Client: The target is a PIN domain-containing protein from Lentisphaerota.

Its sequence is: MFYADTSIVVAYYCAEEKSSEVEKLIVGSEDIAISMLAEVEFYSALSRKVRERTVTAKDARRISSQFELHLNGDYFTILQLESSHYAIARNWISNFDNSLRPLDALHLAIAFSNNIPIATSDKTLAKSADMLGVGSIPI

The starting nanobody is: QVQLVESGGGLVQVGGSLRLSCVVSGSAFRIGTVGWYRQAPGKRREMVADIKEDGSTDYAGSVKGRFTISRDNAKKTSYLQMNNVKPEDTGVYYCRLELLSDYWGQGTQVTVSS

The two are predicted to dock like this:
């Protein structure tokens, strides 16, 4: 089991350079975890791609419909965001010794609390995971 | 590794019925399109039917009305119900899982006899 951050979800559904590597990770795993943060961030990433004209609005709707189908089909294990995750994330950021952004810290806190590795294509997040003792699967 | 295992092939008389099964290892079954393909000796592999993750189906014209594809996501299994079989239905039947890449089973032989 691994926790997928939003970069993994985007790479799989949006036909990016790393899509084939993400597929290898997916077919090699029986359980894939996300949180509701990934849902909000996924739609935000799609919205940006439409504004930047790298994806049409029609394709964004098709892609999001596919993601929703998999969410409703119980493909992902949905990990709940809890007050304890906010506390962990705040404590890490408040050390004032890292560049951790709020949502990245929440992703790491969820993976940490569930004792599972985080999969990401964000090199900065993977570095932060290693520094904080969270297992990482960099893509 | 994803693995696909077909079963249910064999000998069937013209006009008879047969049900093929494809069991797929791994959760990726739920997000893929499942297809059935067939190959007769000396011919190219051809599409028979497919079923998307949303349950929508497509059929080759030669089998429409006679064959029915279905999927059971809980069992990670696709079924091909073959009714009113004809001699031209003879061949090796392959299961395909389509993600970004294609994954194939080893095939199961179907032989239609008079």
């Amino acid at each position: 089991m691994f926790y997928a951050d939003t970069s993994i979800v985007v790479a799989y559904y949006c036909a990016e350079e790393k899509s084939s590597e993400v597929e290898k990770l997916i077919v090699g795993s029986e359980d894939i975890a996300i949180s509701m943060l990934a849902e909000v961030e996924f739609y935000s990433a799609l919205s940006r791609k439409v504004r930047e004209r790298t994806v049409t609005a029609k394709d964004a709707r098709r892609i999001s419909s596919q993601f929703e189908l998999h969410l409703n089909g119980d493909y992902f294990t949905i990990l709940q965001l809890e007050s304890s995750h906010y506390a962990i994330a705040r404590n890490w950021i408040s050390n004032f010794d890292n560049s951790l952004r709020p949502l990245d810290a929440l992703h790491l806190a969820i993976a940490f609390s569930n004792n599972i590795p985080i999969a990401t294509s964000d090199k900065t997040l993977a570095k932060s995971a290693d520094m904080l003792g969270v297992g990482s699967i960099p893509i | 590794q994803v693995q696909l295992v077909e079963s249910g092939g064999g000998l069937v008389q013209v006009g008879g019925s047969l049900r093929l099964s494809c069991v797929v290892s791994g959760s990726a079954f739920r997000i893929g399109t499942v297809g059935w393909y067939r190959q007769a000796p000396g011919k190219r592999r051809e599409m028979v039917a497919d079923i998307k993750e949303d349950g929508s189906t497509d059929y080759a014209g030669s089998v429409k009305g006679r064959f029915t594809i279905s999927r059971d996501n809980a069992k990670k299994t696709s079924y091909l119900q073959m009714n009113n079989v004809k001699p031209e239905d003879t061949g090796v039947y392959y299961c395909r899982l389509e993600l970004l890449s294609d994954y194939w089973g080893q095939g199961t032989q179907v032989t239609v006899s008079s």

Consultant: All structures and binding outcomes here are computed predictions, with no experimental measurements behind them.

Client: Numbering each chain sequentially, how would you characterise the impact of the binder edits A28->R/Y103->E on the bound state?

Consultant: It is predicted to be destabilised. In the starting binder, A28 and Y103 both rest against the target's V27, and Y103 hydrogen-bonds to the target's E23. The new design has no reliable placement. Putting charges beside a valine, one of them an acid near another acid, may be unfavourable, but neither edit can be blamed alone. The starting design remains the parent, on which the next edit is made.

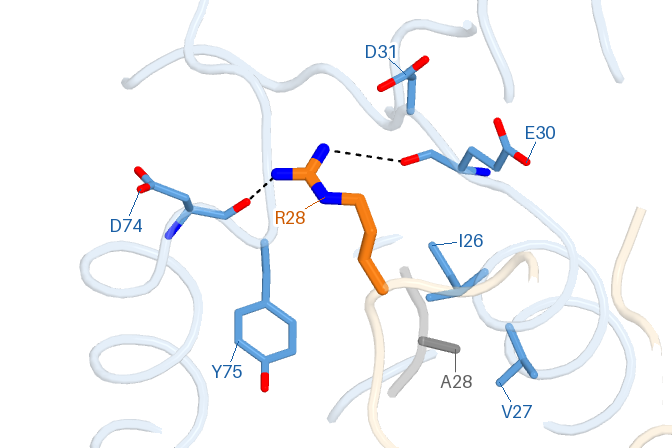
A28->R is shown near target residues including V27, E30 and Y75, with the old side chain gray, the new one orange and the target's residues blue. Each close-up shows one of several predicted models, with close polar atoms joined by dashes; some don't hold up in repeat predictions, and the text doesn't count them.

Client: Does R30->K improve binding to the target?

Consultant: Yes, according to the prediction. The arginine hydrogen-bonds to the target's backbone at G73 and D74 and lies against its Y75. Lysine keeps only the Y75 contact, while the binder's Y103 gains packing against the target's E23. These changes don't clearly explain the gain. This design becomes the parent.

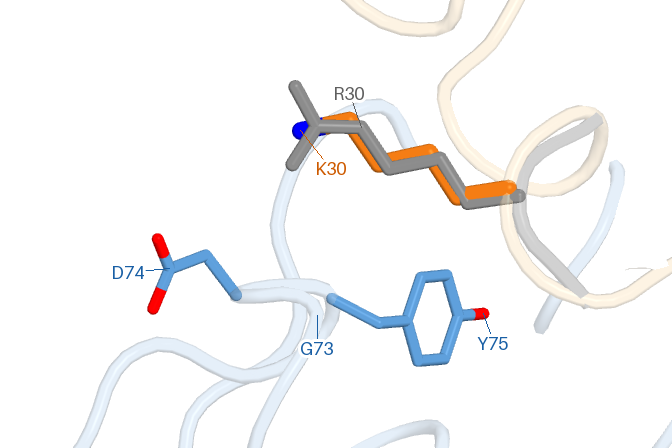
R30->K is shown with the target's G73, D74 and Y75.

Client: Hypothetically, would G26->I make this binder worse at binding the target or better?

Consultant: Better, as modelled. Glycine only grazes the target's E30, whereas isoleucine settles against the target's V27, as does the binder's framework residue V2. The binder's A28 and Y103 give up their contacts with that valine, and its S27 leaves the target's Y75. The new arrangement may cover a hydrophobic spot on the helix more effectively. The edit is carried forward.

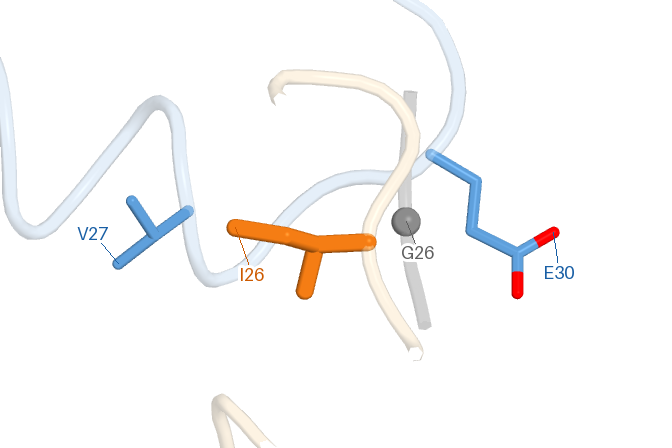
G26->I is shown with the target's V27 and E30.

Client: What would you expect I26->L to do to the strength of binding, if anything?

Consultant: I would expect it to weaken binding greatly. Both side chains touch the target's V27, so the contacts don't account for the drop. Perhaps isoleucine's branching close to the backbone suits this part of CDR1 in a way leucine cannot match. The parent keeps I26.

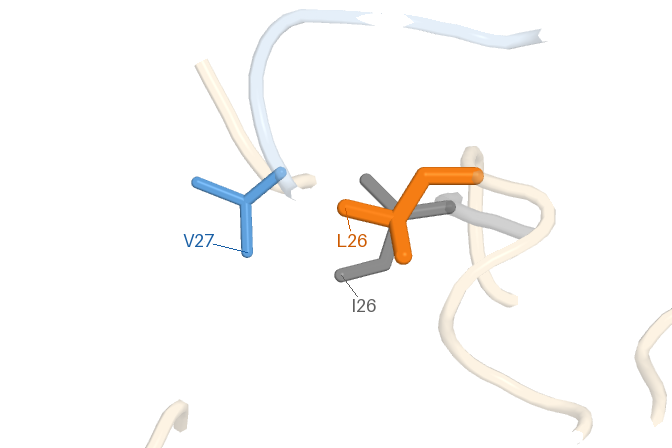
The binder's I26->L is shown with the target's V27.

Client: How does binding shift, if at all, with the S27->K variant?

Consultant: Predicted binding hardly shifts. Serine hydrogen-bonds to the target's backbone at E30. Lysine instead bonds to the backbone of the target's Y75 and leans on that residue, while the binder's K30 loses its own contact there. The gains and losses seem to cancel, and the parent stays.

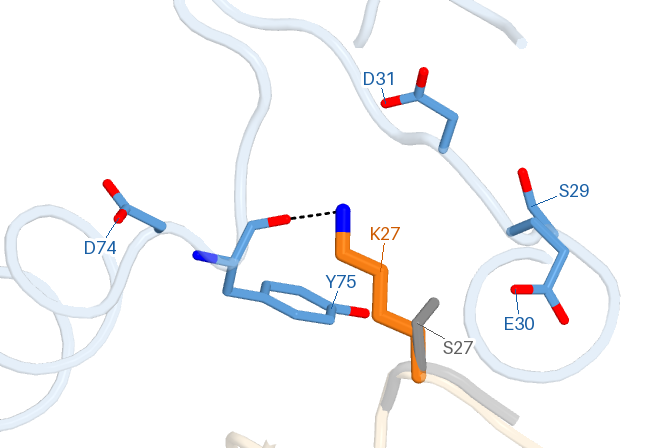
S27->K is shown with target residues including E30, D74 and Y75.

Client: How would you describe the effect of L99->F on the bound state?

Consultant: The modelled bound state is strongly destabilised. In the parent, L99 of CDR3 lies against the target's E23. With phenylalanine, no dependable bound arrangement emerges. A larger, rigid ring may not fit the space leucine occupies beside the helix, and the edit is dropped.

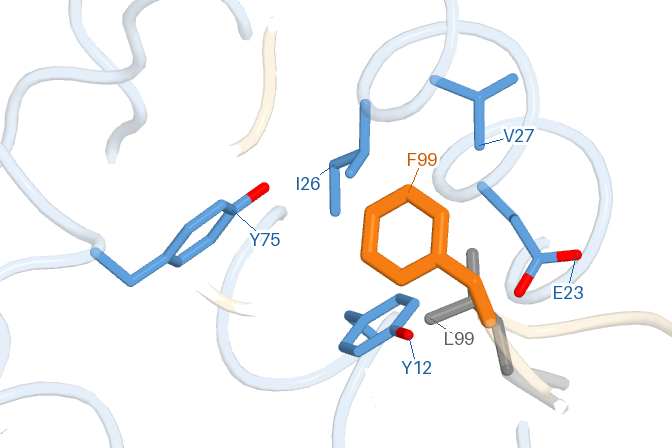
L99->F is laid onto the parent's pose, near the target's Y12, E23, I26, V27 and Y75.

Client: Does A28->P improve binding?

Consultant: No, it makes predicted binding far worse. The alanine only brushes the target's I26 and Y75, yet the proline design cannot be placed with confidence. Proline restricts the backbone and removes an amide hydrogen, so it may disturb the shape of CDR1. The parent keeps A28.

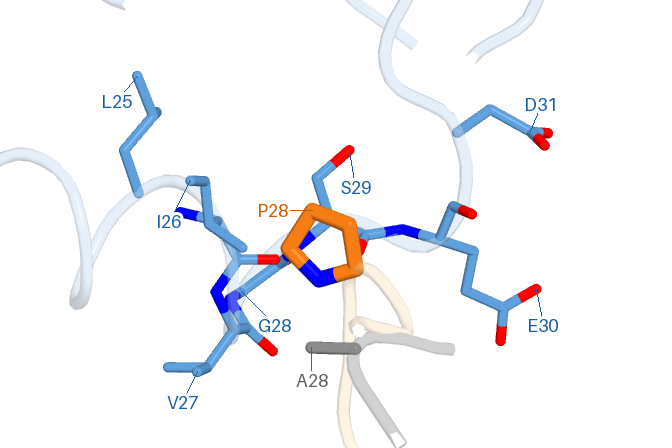
A28->P is laid onto the parent's pose, beside the target's stretch from L25 to D31.

Client: Would S27->N/E53->D make this binder worse or better?

Consultant: Better, by prediction. The binder's position 27 trades its hydrogen bond to the target's E30 backbone for packing against E30 and Y75. In CDR2, the shorter D53 keeps glutamate's hydrogen bonds to the target's Q66 and H70 and its contact with L69, although the binder's D54 leaves that leucine. The binder's K30 also gains a salt bridge to the target's D74 and a hydrogen bond to its backbone. That added hold may help, but neither edit can take the credit alone. Both enter the parent.

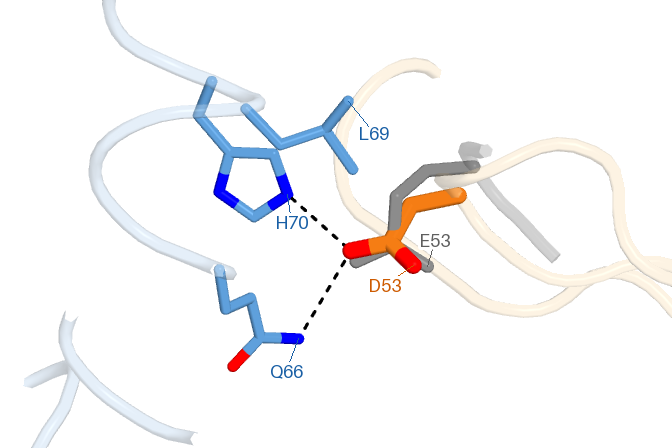
E53->D is shown with the target's Q66, L69 and H70.

Client: What would you expect G32->A to do to binding strength?

Consultant: Probably nothing, since the prediction is about level with the parent's. Neither residue makes a lasting contact with the target, and the extra methyl group appears to be tolerated in CDR1 without contributing. The edit is not kept.

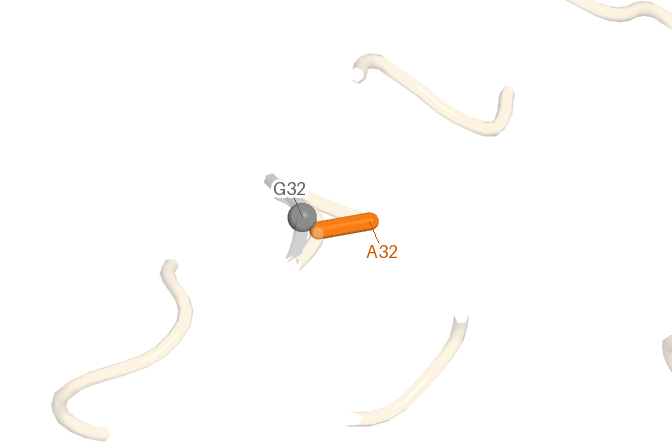
G32->A is shown, with no target residue close enough to be drawn.

Client: Can you tell me how binding shifts, if at all, with S101->D?

Consultant: Computed binding doesn't shift appreciably. This CDR3 serine hydrogen-bonds to the target's E23 through both backbone and side chain. Aspartate keeps the backbone bond, loses the other and brings a negative charge close to that glutamate. The lack of a clear penalty suggests the side-chain bond is dispensable. The parent retains S101.

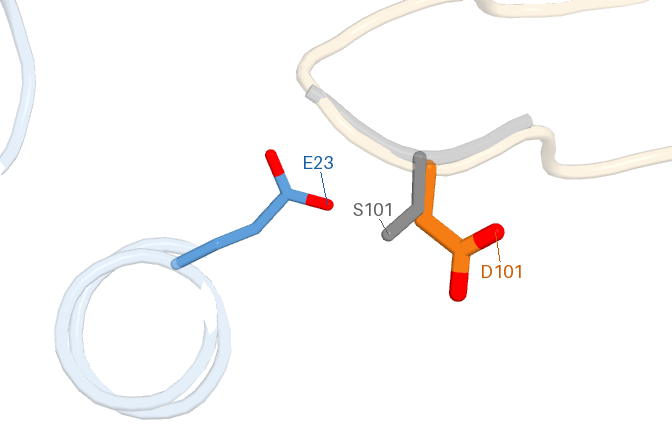
S101->D is shown with the target's E23.

Client: How would you characterise the impact of L100->V on the bound state?

Consultant: It is essentially unaltered in the prediction. Like leucine, valine nestles against the target's Y12, S19 and E23, and its backbone hydrogen-bonds to E23. A smaller aliphatic side chain seems sufficient here, even though the binder's K30 loses its salt bridge to the target's D74. The parent is unchanged.

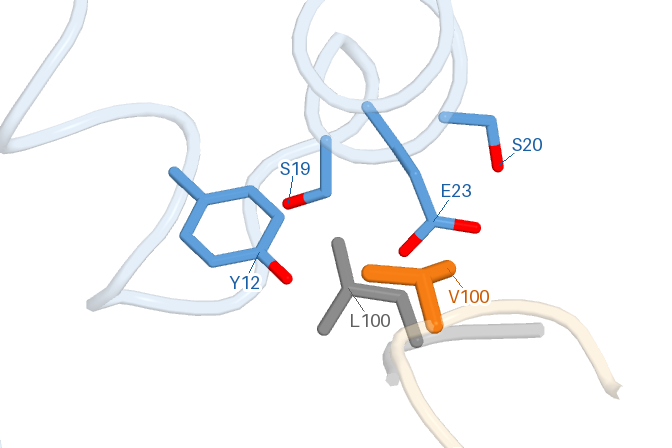
L100->V is shown with the target's Y12, S19, S20 and E23.

Client: Does D53->S improve binding to the target?

Consultant: No, it's predicted to be roughly neutral. Serine keeps the hydrogen bond to the target's H70 but loses aspartate's contacts with Q66 and L69. The binder's K30 also loses its bond to the target's D74 backbone. Glutamate, aspartate and serine all reach the histidine, so that may be the more useful contact. D53 stays in the parent.

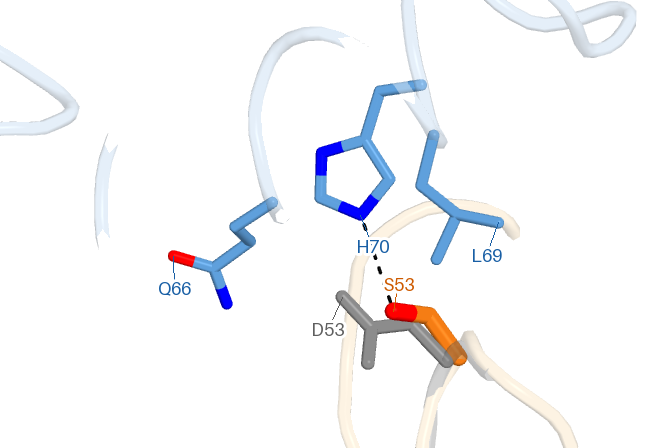
D53->S is shown with the target's Q66, L69 and H70.

Client: Hypothetically, would I31->Y/S101->A make binding worse or better?

Consultant: Much worse, as computed. In the parent, I31 sits among the target's Y12, H70 and Y75, and S101 bonds to the target's E23. The edited design yields no trustworthy complex. Tyrosine may crowd that aromatic cluster, and alanine removes a hydroxyl. Since aspartate is tolerated at binder position 101, I suspect position 31 more, but this design doesn't separate them. Neither edit is kept.

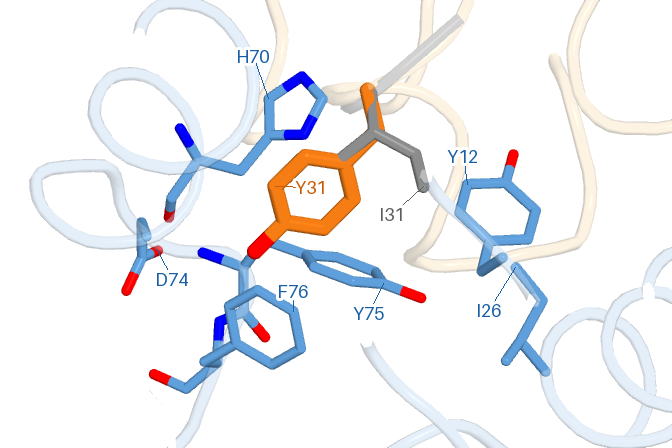
I31->Y is laid onto the parent's pose, among target residues including Y12, H70 and Y75.

Client: What would you expect K30->H/I31->S to do to the strength of binding?

Consultant: It is expected to weaken binding sharply. The parent's K30 engages the target's D74 and Y75, while its I31 meets the aromatic cluster. With both replaced, the binder's position becomes too uncertain to assign contacts. Histidine is shorter than lysine and mostly uncharged, and serine offers little hydrophobic surface, so either edit or both could be responsible. The parent stands.

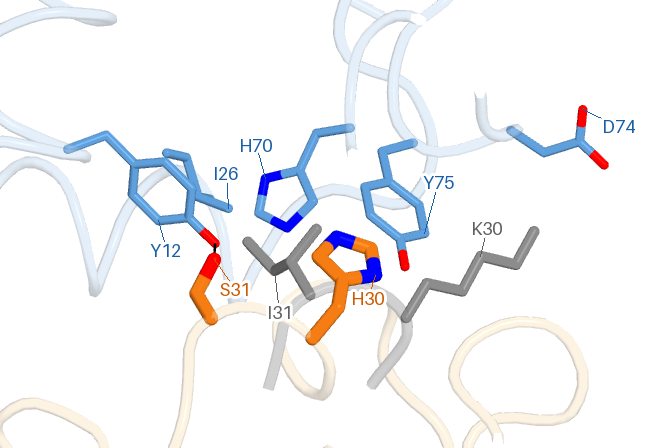
K30->H/I31->S is shown with the target's Y12, I26, H70, D74 and Y75.

Client: How does binding shift, if at all, with the S101->E variant?

Consultant: Modelled binding stays about where it is. Glutamate loses serine's side-chain hydrogen bond to the target's E23, but lies against that residue and preserves the backbone bond. As with aspartate, the backbone seems to matter more than the side chain. The edit is not carried forward.

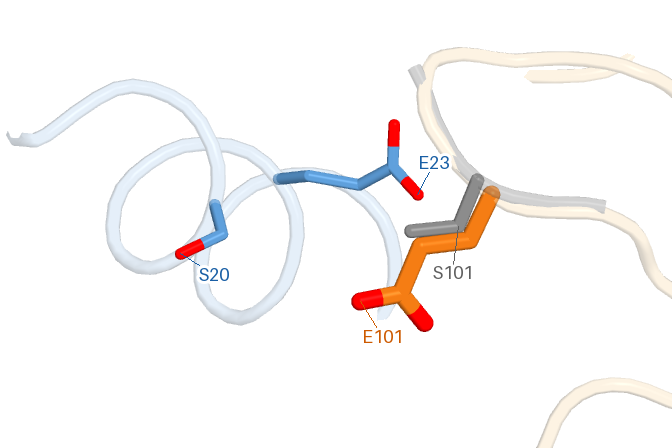
S101->E is shown with the target's S20 and E23.

Client: Which design is best overall?

Consultant: The one carrying G26->I/S27->N/R30->K/E53->D. It is predicted to bind far better than the starting design, with moderate confidence in its interface.

Its sequence is: QVQLVESGGGLVQVGGSLRLSCVVSINAFKIGTVGWYRQAPGKRREMVADIKDDGSTDYAGSVKGRFTISRDNAKKTSYLQMNNVKPEDTGVYYCRLELLSDYWGQGTQVTVSS

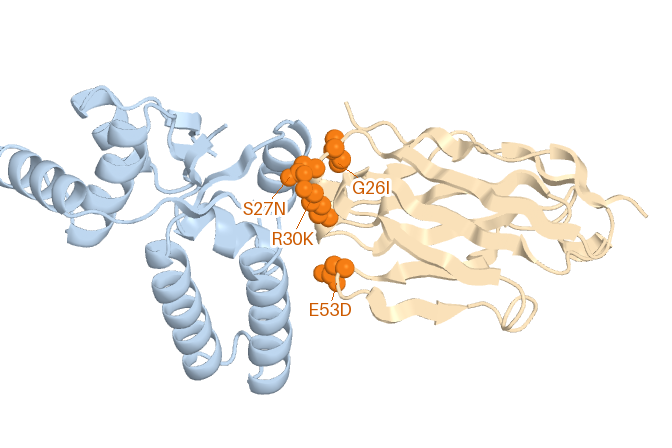
The whole final complex is shown with the target pale blue, the binder pale orange and the side chains that differ from the start as orange spheres.

Client: What does this target want from a binder?

Consultant: In CDR1, the predictions favour isoleucine at 26, joining framework V2 against the target's V27, and retaining I31 among the target's Y12, H70 and Y75. They prefer lysine to arginine at 30, beside the target's D74 and Y75, and favour the binder's N27 and D53 as a pair. Position 53 appears to suit a polar side chain that reaches the target's H70. Framework K76 forms a salt bridge with the target's E30, though no edit tests it.

In CDR3, they favour surrounding the target's E23 with leucine at 99, leucine or valine at 100, and hydrogen bonds from Y103 and the backbones of 100 and 101. The side chain at 101 can be serine or an acid.

They disfavour leucine at binder position 26, proline at 28 and phenylalanine at 99, along with the pairs A28->R/Y103->E, I31->Y/S101->A and K30->H/I31->S. Several polar contacts can be traded at little predicted cost, while the hydrophobic side chains at 26 and 99 seem to need a particular shape.